Client: The target has a tyrosine on a helix, beside an aspartate and a turn away from a pair of cysteines, and I have an antibody Fv that faces it. The target is a type II toxin-antitoxin system HicB family antitoxin from Ligilactobacillus salivarius, possibly just one domain of it.

The target sequence is MQEVMSYRGYKGTIEYSLEDNVLHGEVLGIRSLLSYEGNTLQELKDDFEDTIDDYFECCKNHNMTPEKPYKQNIVINLEPDL

The starting Fv is VH: DVQLQESGPSLVKPSQTLSLTCSVTGDSSISDLQSWIRKFPGNRLEYMGYVYYDGDTFYNPSLKSRISITRDTSKNQYYLDLNSVTTEDTATYYCANGSPEYWGQGTLVTVSA VL: DIVLTQSPATLSVTPGNSVSLSCRASQSIARFVHWYQQKSHESPRLLIKAARSNVSGIPSRFSGSGSGTDFTLSINSVETEDFGMYFCQQAFNVPFTFGGGTKLEIK

Structure prediction before any mutation:
């Protein structure tokens, strides 16, 4: 089951690496490969939000409109507000 | 963990279609993006394209309309078709999953008469 | 397309010493760089995501830094198994592009 976070209209996964004892995830539904990590759930959420903010700033610097997630219907067994 | 294996011909004649199969095994929640990447002689890597878990595709414009990436989700197989090949398409072809975090072993395809 | 320029092309090092590998992007890509290692006859191996995030199973002697256009992969106390090719990849926008690589070789 995949839990997700939400920020500024973007969804991000929450995964746990037993080997490294670290939380990590990726932003869903866009072509850009945006990854984040944290040692706690709060740190993960902070890094996810920072990643999205960085993405918006990067798009602005390239005169690009941030890509909207175009396939949001794949969230299986997820709770929307984590 | 995810394991990927490329299969297909190692020799293709110019003007033919290069067709490769990627067989994916293992379980990963990050397997929503399947990519093809090739490495030319001289260590240059080129990202060819991907298919997303919903069937959406991206193809590198450098390949124009020659490339097609398709899938059979019931077999967990992904396919690369590259039309009208030339000797410049000689490369090692990799299928990959994720960021890409997981890579196949790679298969050398030589294009020659 | 976003061009990644890696330098140096070849880096000779005695095992035990530390090195830094450079990747420069033609346009700002924030933190969106991945680093790969590729040894002879092997597939690329992801080392670093998002400029600085370590990947599961990768030795802690590998670390990444940088943002914007200038990125660095650092290897602290190089070991003999670390020799090979290193590539950066921009992950901000399609088509994704790779740098030309840095060959890390003994001495």
């Amino acid at each position: 089951m995949q839990e997700v976070m939400s920020y500024r209209g973007y969804k991000g996964t929450i995964e746990y690496s037993l080997e490294d004892n670290v939380l990590h995830g990726e932003v869903l539904g866009i072509r850009s490969l945006l990854s984040y990590e944290g040692n706690t759930l709060q740190e993960l959420k902070d890094d996810f939000e920072d990643t999205i903010d960085d993405y918006f700033e990067c798009c602005k610097n390239h005169n690009m409109t941030p890509e909207k997630p175009y396939k949001q219907n794949i969230v299986i067994n997820l709770e929307p507000d984590l | 963990d995810v394991q990927l294996q490329e299969s297909g011909p190692s020799l293709v004649k110019p003007s033919q279609t290069l067709s490769l199969t990627c067989s994916v095994t293992g379980d990963s929640s990050i397997s929503d993006l399947q990519s093809w990447i090739r490495k030319f002689p001289g260590n240059r890597l080129e990202y060819m394209g991907y298919v997303y878990y919903d069937g959406d595709t991206f193809y590198n414009p450098s390949l124009k309309s020659r490339i097609s990436i398709t899938r059979d989700t019931s077999k967990n197989q992904y396919y690369l078709d590259l039309n009208s090949v030339t000797t410049e398409d000689t490369a090692t072809y990799y299928c990959a999953n994720g960021s890409p975090e997981y890579w196949g072993q790679g298969t050398l395809v030589t294009v020659s008469a | 397309d976003i061009v990644l320029t890696q330098s140096p092309a070849t880096l000779s090092v005695t095992p035990g010493n530390s090195v830094s590998l450079s990747c420069r992007a033609s346009q700002s890509i924030a933190r969106f760089v991945h680093w790969y290692q590729q040894k002879s006859h092997e597939s690329p191996r992801l080392l670093i995501k998002a400029a600085r995030s370590n990947v599961s199973g990768i030795p802690s002697r590998f670390s990444g830094s940088g943002s914007g256009t200038d990125f660095t992969l650092s290897i602290n106390s190089v070991e003999t198994e670390d020799f090979g090719m290193y590539f950066c990849q921009q992950a901000f926008n399609v088509p994704f592009t790779f740098g030309g690589g840095t060959k890390l070789e003994i001495k």

Consultant: That tyrosine is Y55, numbering sequentially along each chain, as I also do for the antibody. All the structures and outcomes here are computed predictions, with no experimental measurement behind them. Each trial alters the running best, initially the starting Fv, and its swaps are kept only if it ranks higher.

Client: What happens with light-chain R31S and S56N?

Consultant: The pair is predicted to be very harmful. Light-chain R31 forms salt bridges with target D47 and D54 and a hydrogen bond to T51, while light-chain S56 hydrogen-bonds to target S17 and, through backbone, D20. The variant has no reliable pose. Losing a positive charge beside those aspartates may matter, but the swaps can't be separated.

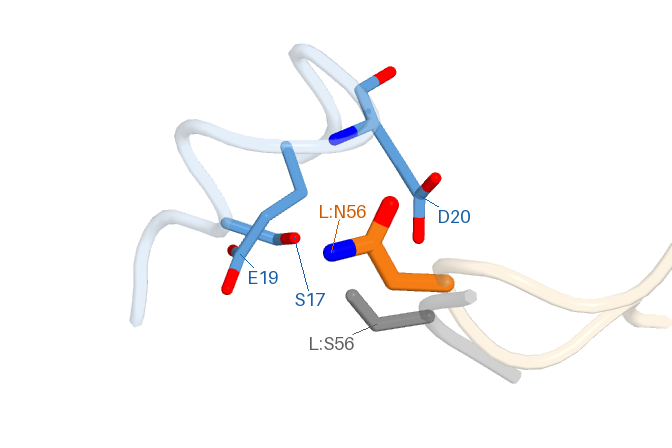
Light-chain S56N, laid onto the earlier pose near target S17, E19 and D20, with the old side chain gray, the new one orange and target residues blue. These views use one predicted model apiece and draw its polar contacts as dashes; a bond that most other predictions lack is treated as absent in the text.

Client: And heavy-chain D56Y with light-chain F32I?

Consultant: That ranks far lower, and the Fv can't be placed with confidence. Originally heavy-chain D56 hydrogen-bonds to target Y70, and light-chain F32, in CDR-L1, nestles against target L34, T51, D54 and Y55. Isoleucine may lack the ring's reach and flat face, though either swap could be responsible.

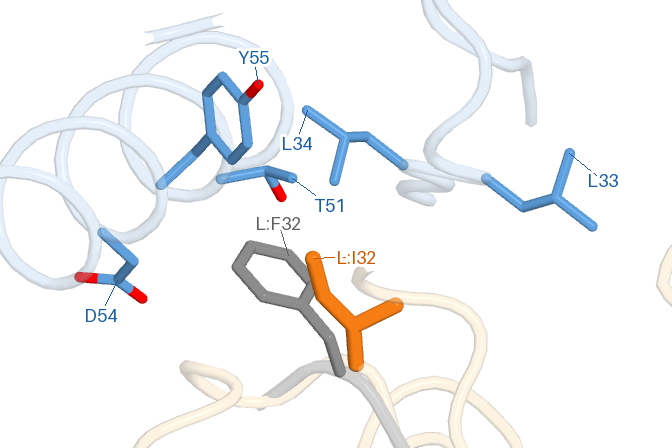
Light-chain F32I beside target L34, T51, D54 and Y55.

Client: How about light-chain A30H and F92Q?

Consultant: They are expected to reduce affinity sharply, leaving no dependable pose. Light-chain A30 touches target C58. Light-chain F92, in CDR-L3, lies against target Y55, C58, C59, H62 and M64, with a backbone hydrogen bond to S32. Glutamine may be too polar for that largely hydrophobic patch, or histidine too bulky for the alanine's place.

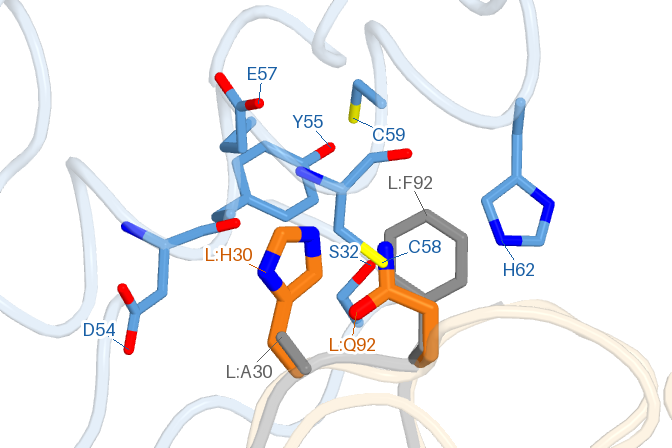
Light-chain F92Q and A30H, laid onto the earlier pose near target Y55, C58, C59 and H62.

Client: What about light-chain F32K alone?

Consultant: It ranks much lower, with no trustworthy pose. Lysine might seem a partner for target D54, but it gives up the ring that rests on target L34 and Y55. I infer that this spot favors nonpolar packing over a charge.

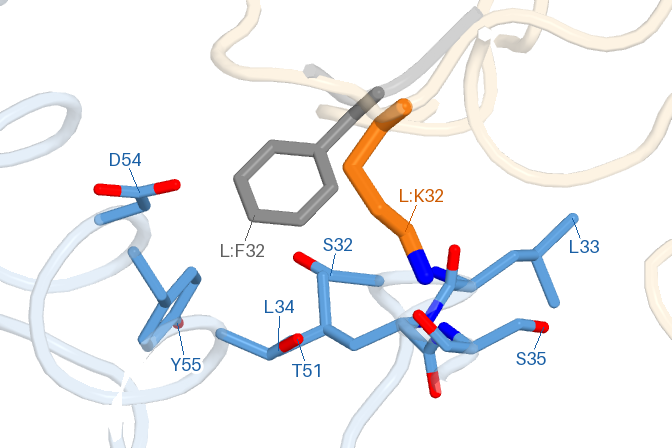
Light-chain F32K, laid onto the earlier pose near target L34, D54 and Y55.

Client: Suppose we combine heavy-chain Y53N and light-chain F32Y?

Consultant: The combination is predicted to be strongly harmful. Heavy-chain position 53 loses its contact with target I74. The new light-chain tyrosine keeps target L34 and hydrogen-bonds to T51 and the S35 backbone, but leaves D54 and Y55.

The pose shifts, gaining contacts with target L33, E37 and E19 while breaking the links from light-chain Q27, A30 and R31 to target H62, C58 and D54, respectively. Perhaps the hydroxyl finds partners only by pulling the Fv off the helix, although the heavy-chain swap may contribute.

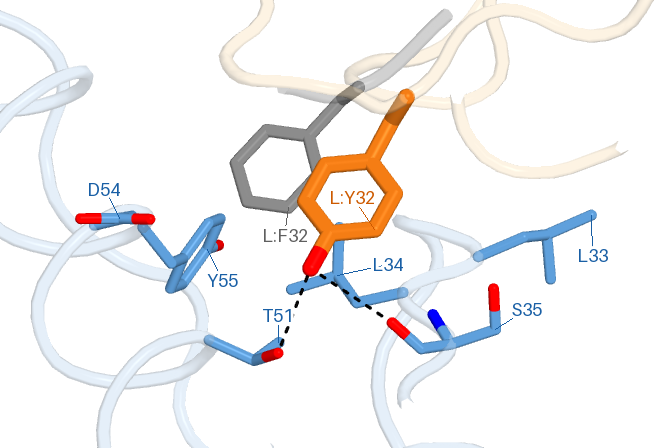
Light-chain F32Y near target L34, S35, T51 and Y55.

Client: How do light-chain R31H and F92Y fare?

Consultant: They rank far lower, and the pose becomes uncertain. Histidine is shorter than arginine and mostly neutral, so it is less suited to bridging target D47 and D54. Tyrosine brings a hydroxyl to the patch around target C59 and M64. This trial can't apportion the loss.

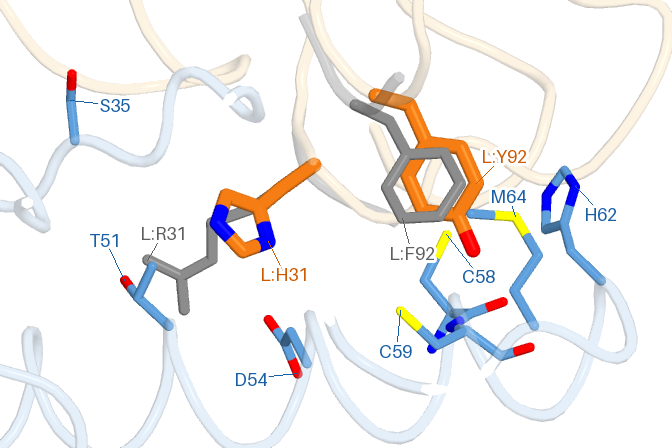
Light-chain F92Y and R31H, laid onto the earlier pose near target D54, C58, C59 and M64.

Client: And heavy-chain Y53L with heavy-chain D56I?

Consultant: These are predicted to be harmless but no improvement, so they aren't kept. The leucine loses the tyrosine's contact with target I74, and the isoleucine leans on target Y70 where aspartate made a hydrogen bond. This region seems tolerant, unless a gain and a loss cancel.

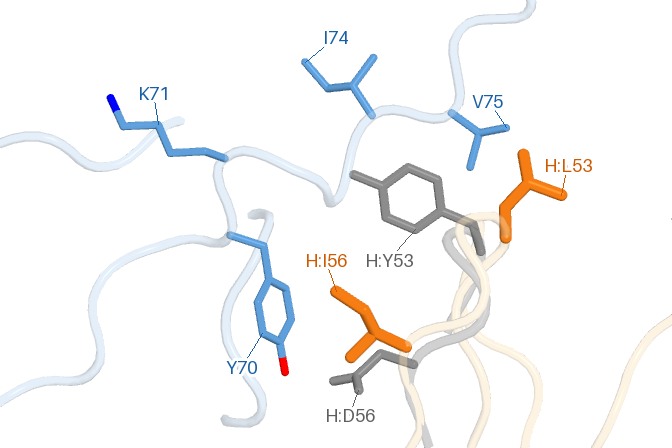
Heavy-chain Y53L and D56I near target Y70 and I74.

Client: What do heavy-chain I30K and light-chain F32N do?

Consultant: A large reduction in affinity is expected, and no convincing pose emerges. Heavy-chain I30 has no consistent target contact to lose, while asparagine is small and polar for the ring's place against target L34 and Y55. That makes the light-chain swap the likelier cause, though it isn't isolated.

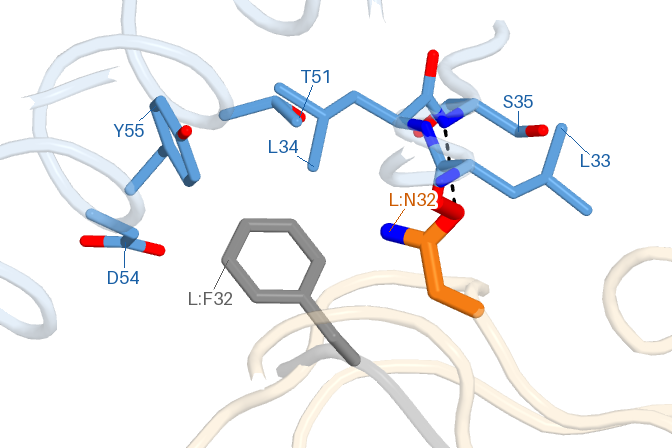
Light-chain F32N beside target L34, T51, D54 and Y55.

Client: What if heavy-chain Y53L comes with light-chain F92H?

Consultant: The design ranks much lower and has no credible pose. Y53L, which gives up target I74, was tolerated in another pairing, so suspicion falls on the histidine. Its smaller, more polar ring probably suits target Y55, C59 and M64 poorly.

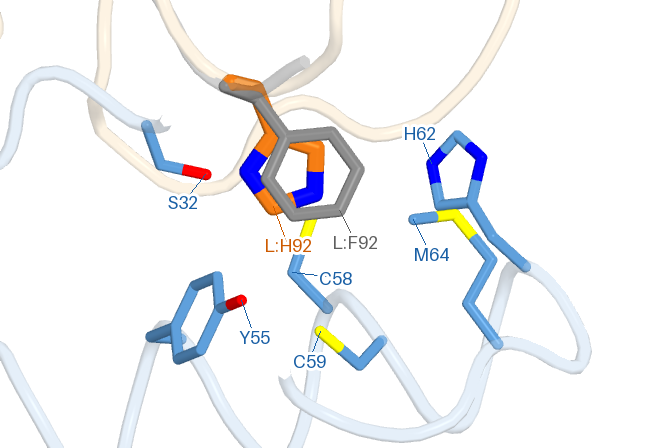
Light-chain F92H, laid onto the earlier pose near target Y55, C58, C59 and M64.

Client: And light-chain F92N by itself?

Consultant: That swap is predicted to be very harmful. The pose is no longer reliable once the ring spanning target Y55 to M64 is gone. Asparagine could in principle keep the backbone hydrogen bond to target S32, so the side chain's packing is probably what counts.

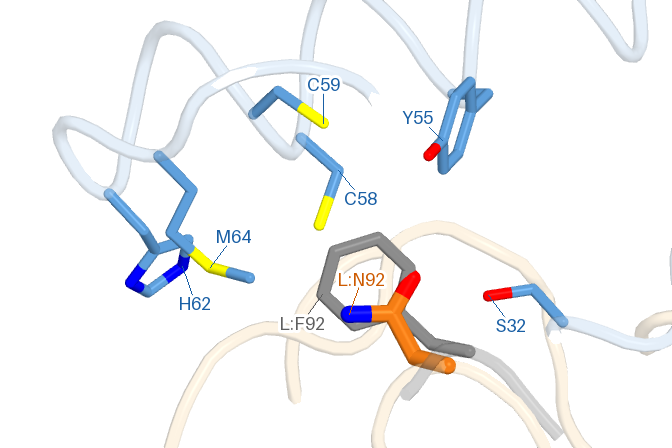
Light-chain F92N near target S32, Y55, C58 and M64.

Client: What about light-chain F32Y and F92Y together?

Consultant: They rank far lower, without a well-defined pose. Both rings that touch target Y55 remain, and each only gains a hydroxyl. At least one site seems to lack the room or a suitable polar partner for it.

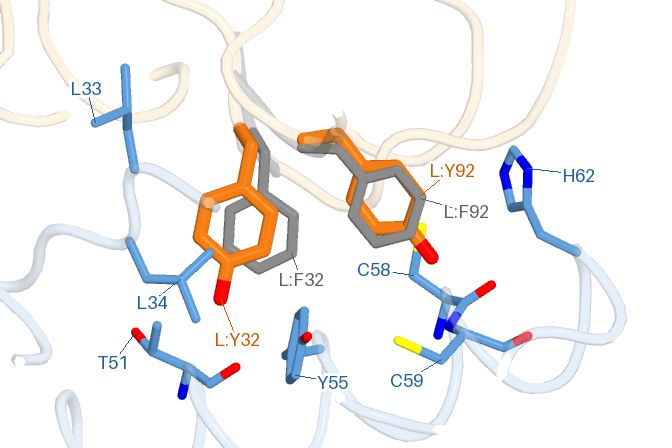
Light-chain F92Y and F32Y, laid onto the earlier pose near target L34, Y55 and C59.

Client: How does heavy-chain Y50I do?

Consultant: It is predicted to be helpful and becomes the running best. The tyrosine, in CDR-H2, rests on target R31, whereas isoleucine makes no lasting target contact. Instead, heavy-chain Y52 now lies against that arginine and hydrogen-bonds to its backbone. Trimming one ring plausibly lets its neighbor make a better contact.

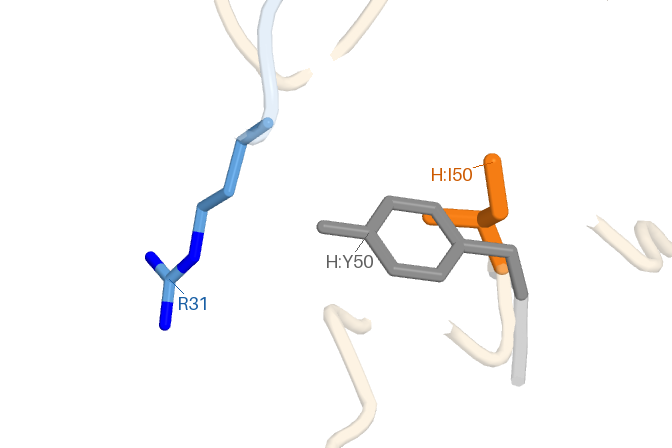
Heavy-chain Y50I near target R31.

Client: And heavy-chain Y52F with light-chain S53N?

Consultant: The pair is expected to enhance affinity, so both swaps join the running best. Phenylalanine stays against target R31 without the backbone hydrogen bond, which suggests the ring is the useful part. Asparagine, in CDR-L2, touches target E37 as serine did. Target R31 also gains a salt bridge to heavy-chain D54 and loses touch with light-chain V94. The new charge pair may explain the gain, but neither swap can claim it alone.

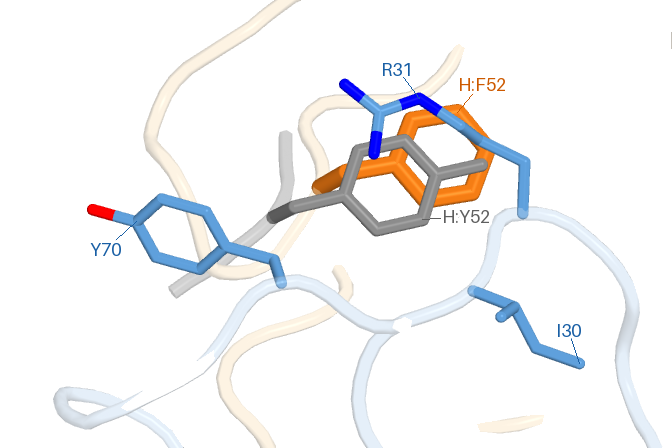
Heavy-chain Y52F near target I30, R31 and Y70.

Client: What comes of heavy-chain D56L and light-chain R31H?

Consultant: They are predicted to be harmless, ranking about level, and the running best stays. Heavy-chain D56, by now salt-bridged to target R31, gives way to a leucine against target Y70, and heavy-chain D54 loses its bridge too. The histidine touches and hydrogen-bonds to target D54 but gives up D47 and T51. The contacts don't explain why these losses cost so little. Still, the light-chain arginine appears replaceable in this design.

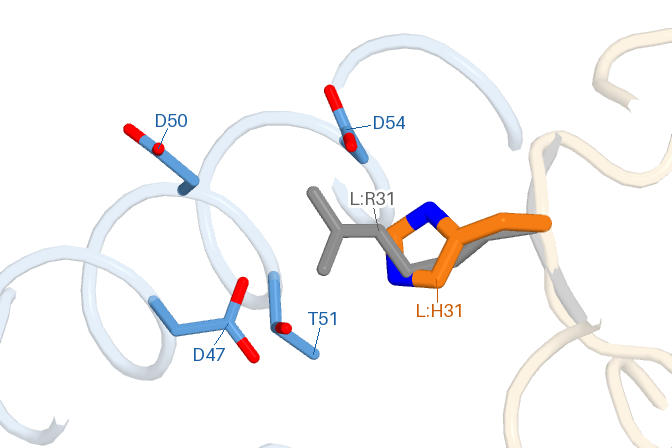
Light-chain R31H near target D47, T51 and D54.

Client: How about light-chain S28W and F92Y?

Consultant: That variant ranks much lower. Tryptophan trades the serine's backbone hydrogen bond to target H62 for contact with E57 and C58, and light-chain A30 slides from target C58 to D54. The tyrosine keeps target S32, Y55, C58 and H62 but loses C59 and M64. Its hydroxyl may stop the ring from settling fully, though the tryptophan's bulk could also be responsible.

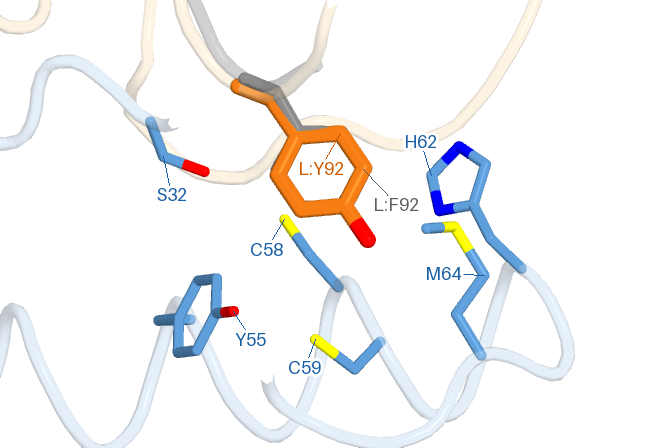
Light-chain F92Y near target Y55, C58, C59, H62 and M64.

Client: And heavy-chain S28F with light-chain N53I?

Consultant: Together they are predicted to be helpful, giving a new running best. Heavy-chain position 28 has no persistent target contact before or after. The isoleucine extends the asparagine's contact with target E37 to S35 and Y36, and light-chain R52 gains a salt bridge to E37. A branched hydrophobic side chain plausibly lies well along this strand, though an indirect effect of the phenylalanine is possible.

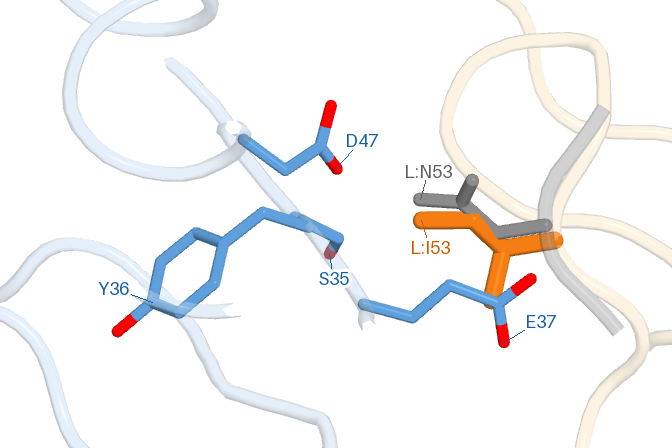
Light-chain N53I near target S35, Y36 and E37.

Client: Which design is best overall?

Consultant: That one. It ranks far higher than the start, with a confidently predicted interface, and carries heavy-chain S28F, Y50I and Y52F plus light-chain S53I, reached through asparagine.

Its sequence is VH: DVQLQESGPSLVKPSQTLSLTCSVTGDFSISDLQSWIRKFPGNRLEYMGIVFYDGDTFYNPSLKSRISITRDTSKNQYYLDLNSVTTEDTATYYCANGSPEYWGQGTLVTVSA VL: DIVLTQSPATLSVTPGNSVSLSCRASQSIARFVHWYQQKSHESPRLLIKAARINVSGIPSRFSGSGSGTDFTLSINSVETEDFGMYFCQQAFNVPFTFGGGTKLEIK

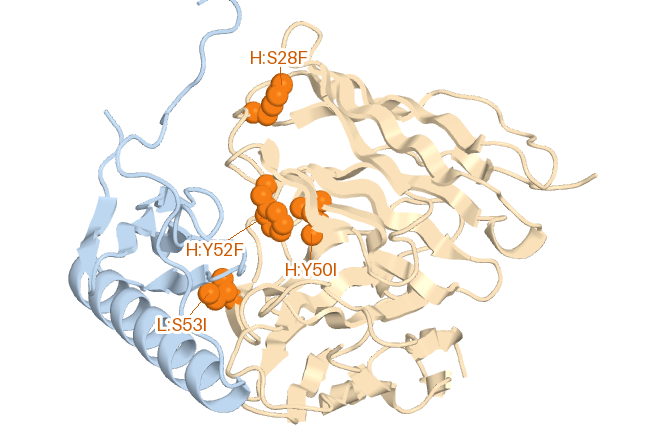
The whole final complex, with the target pale blue, the binder pale orange and side chains that differ from the start as orange spheres.

Client: So what does this target want from a binder?

Consultant: Above all, the predictions favor phenylalanine at light-chain positions 32 and 92, both against target Y55, with the first covering L34 and the second C58, C59 and M64. Every variant changing either ranks far lower, though only F32K and F92N are seen alone.

Around that core, the favored design has isoleucine at light-chain 53 along the target's S35 to E37 strand, and light-chain R31, K49 and R52 facing acidic target D54, E26, D47 and E37. Histidine can stand in for light-chain R31 in at least one setting. Near target R31, the predictions favor isoleucine over tyrosine at heavy-chain 50, with a ring at 52. Heavy-chain 53 and 56 appear more forgiving, although Y53 makes broader contacts in the final design than where it was swapped.

They argue against putting charged, polar or non-aromatic side chains in place of the two light-chain phenylalanines, and against even a tyrosine's added hydroxyl there.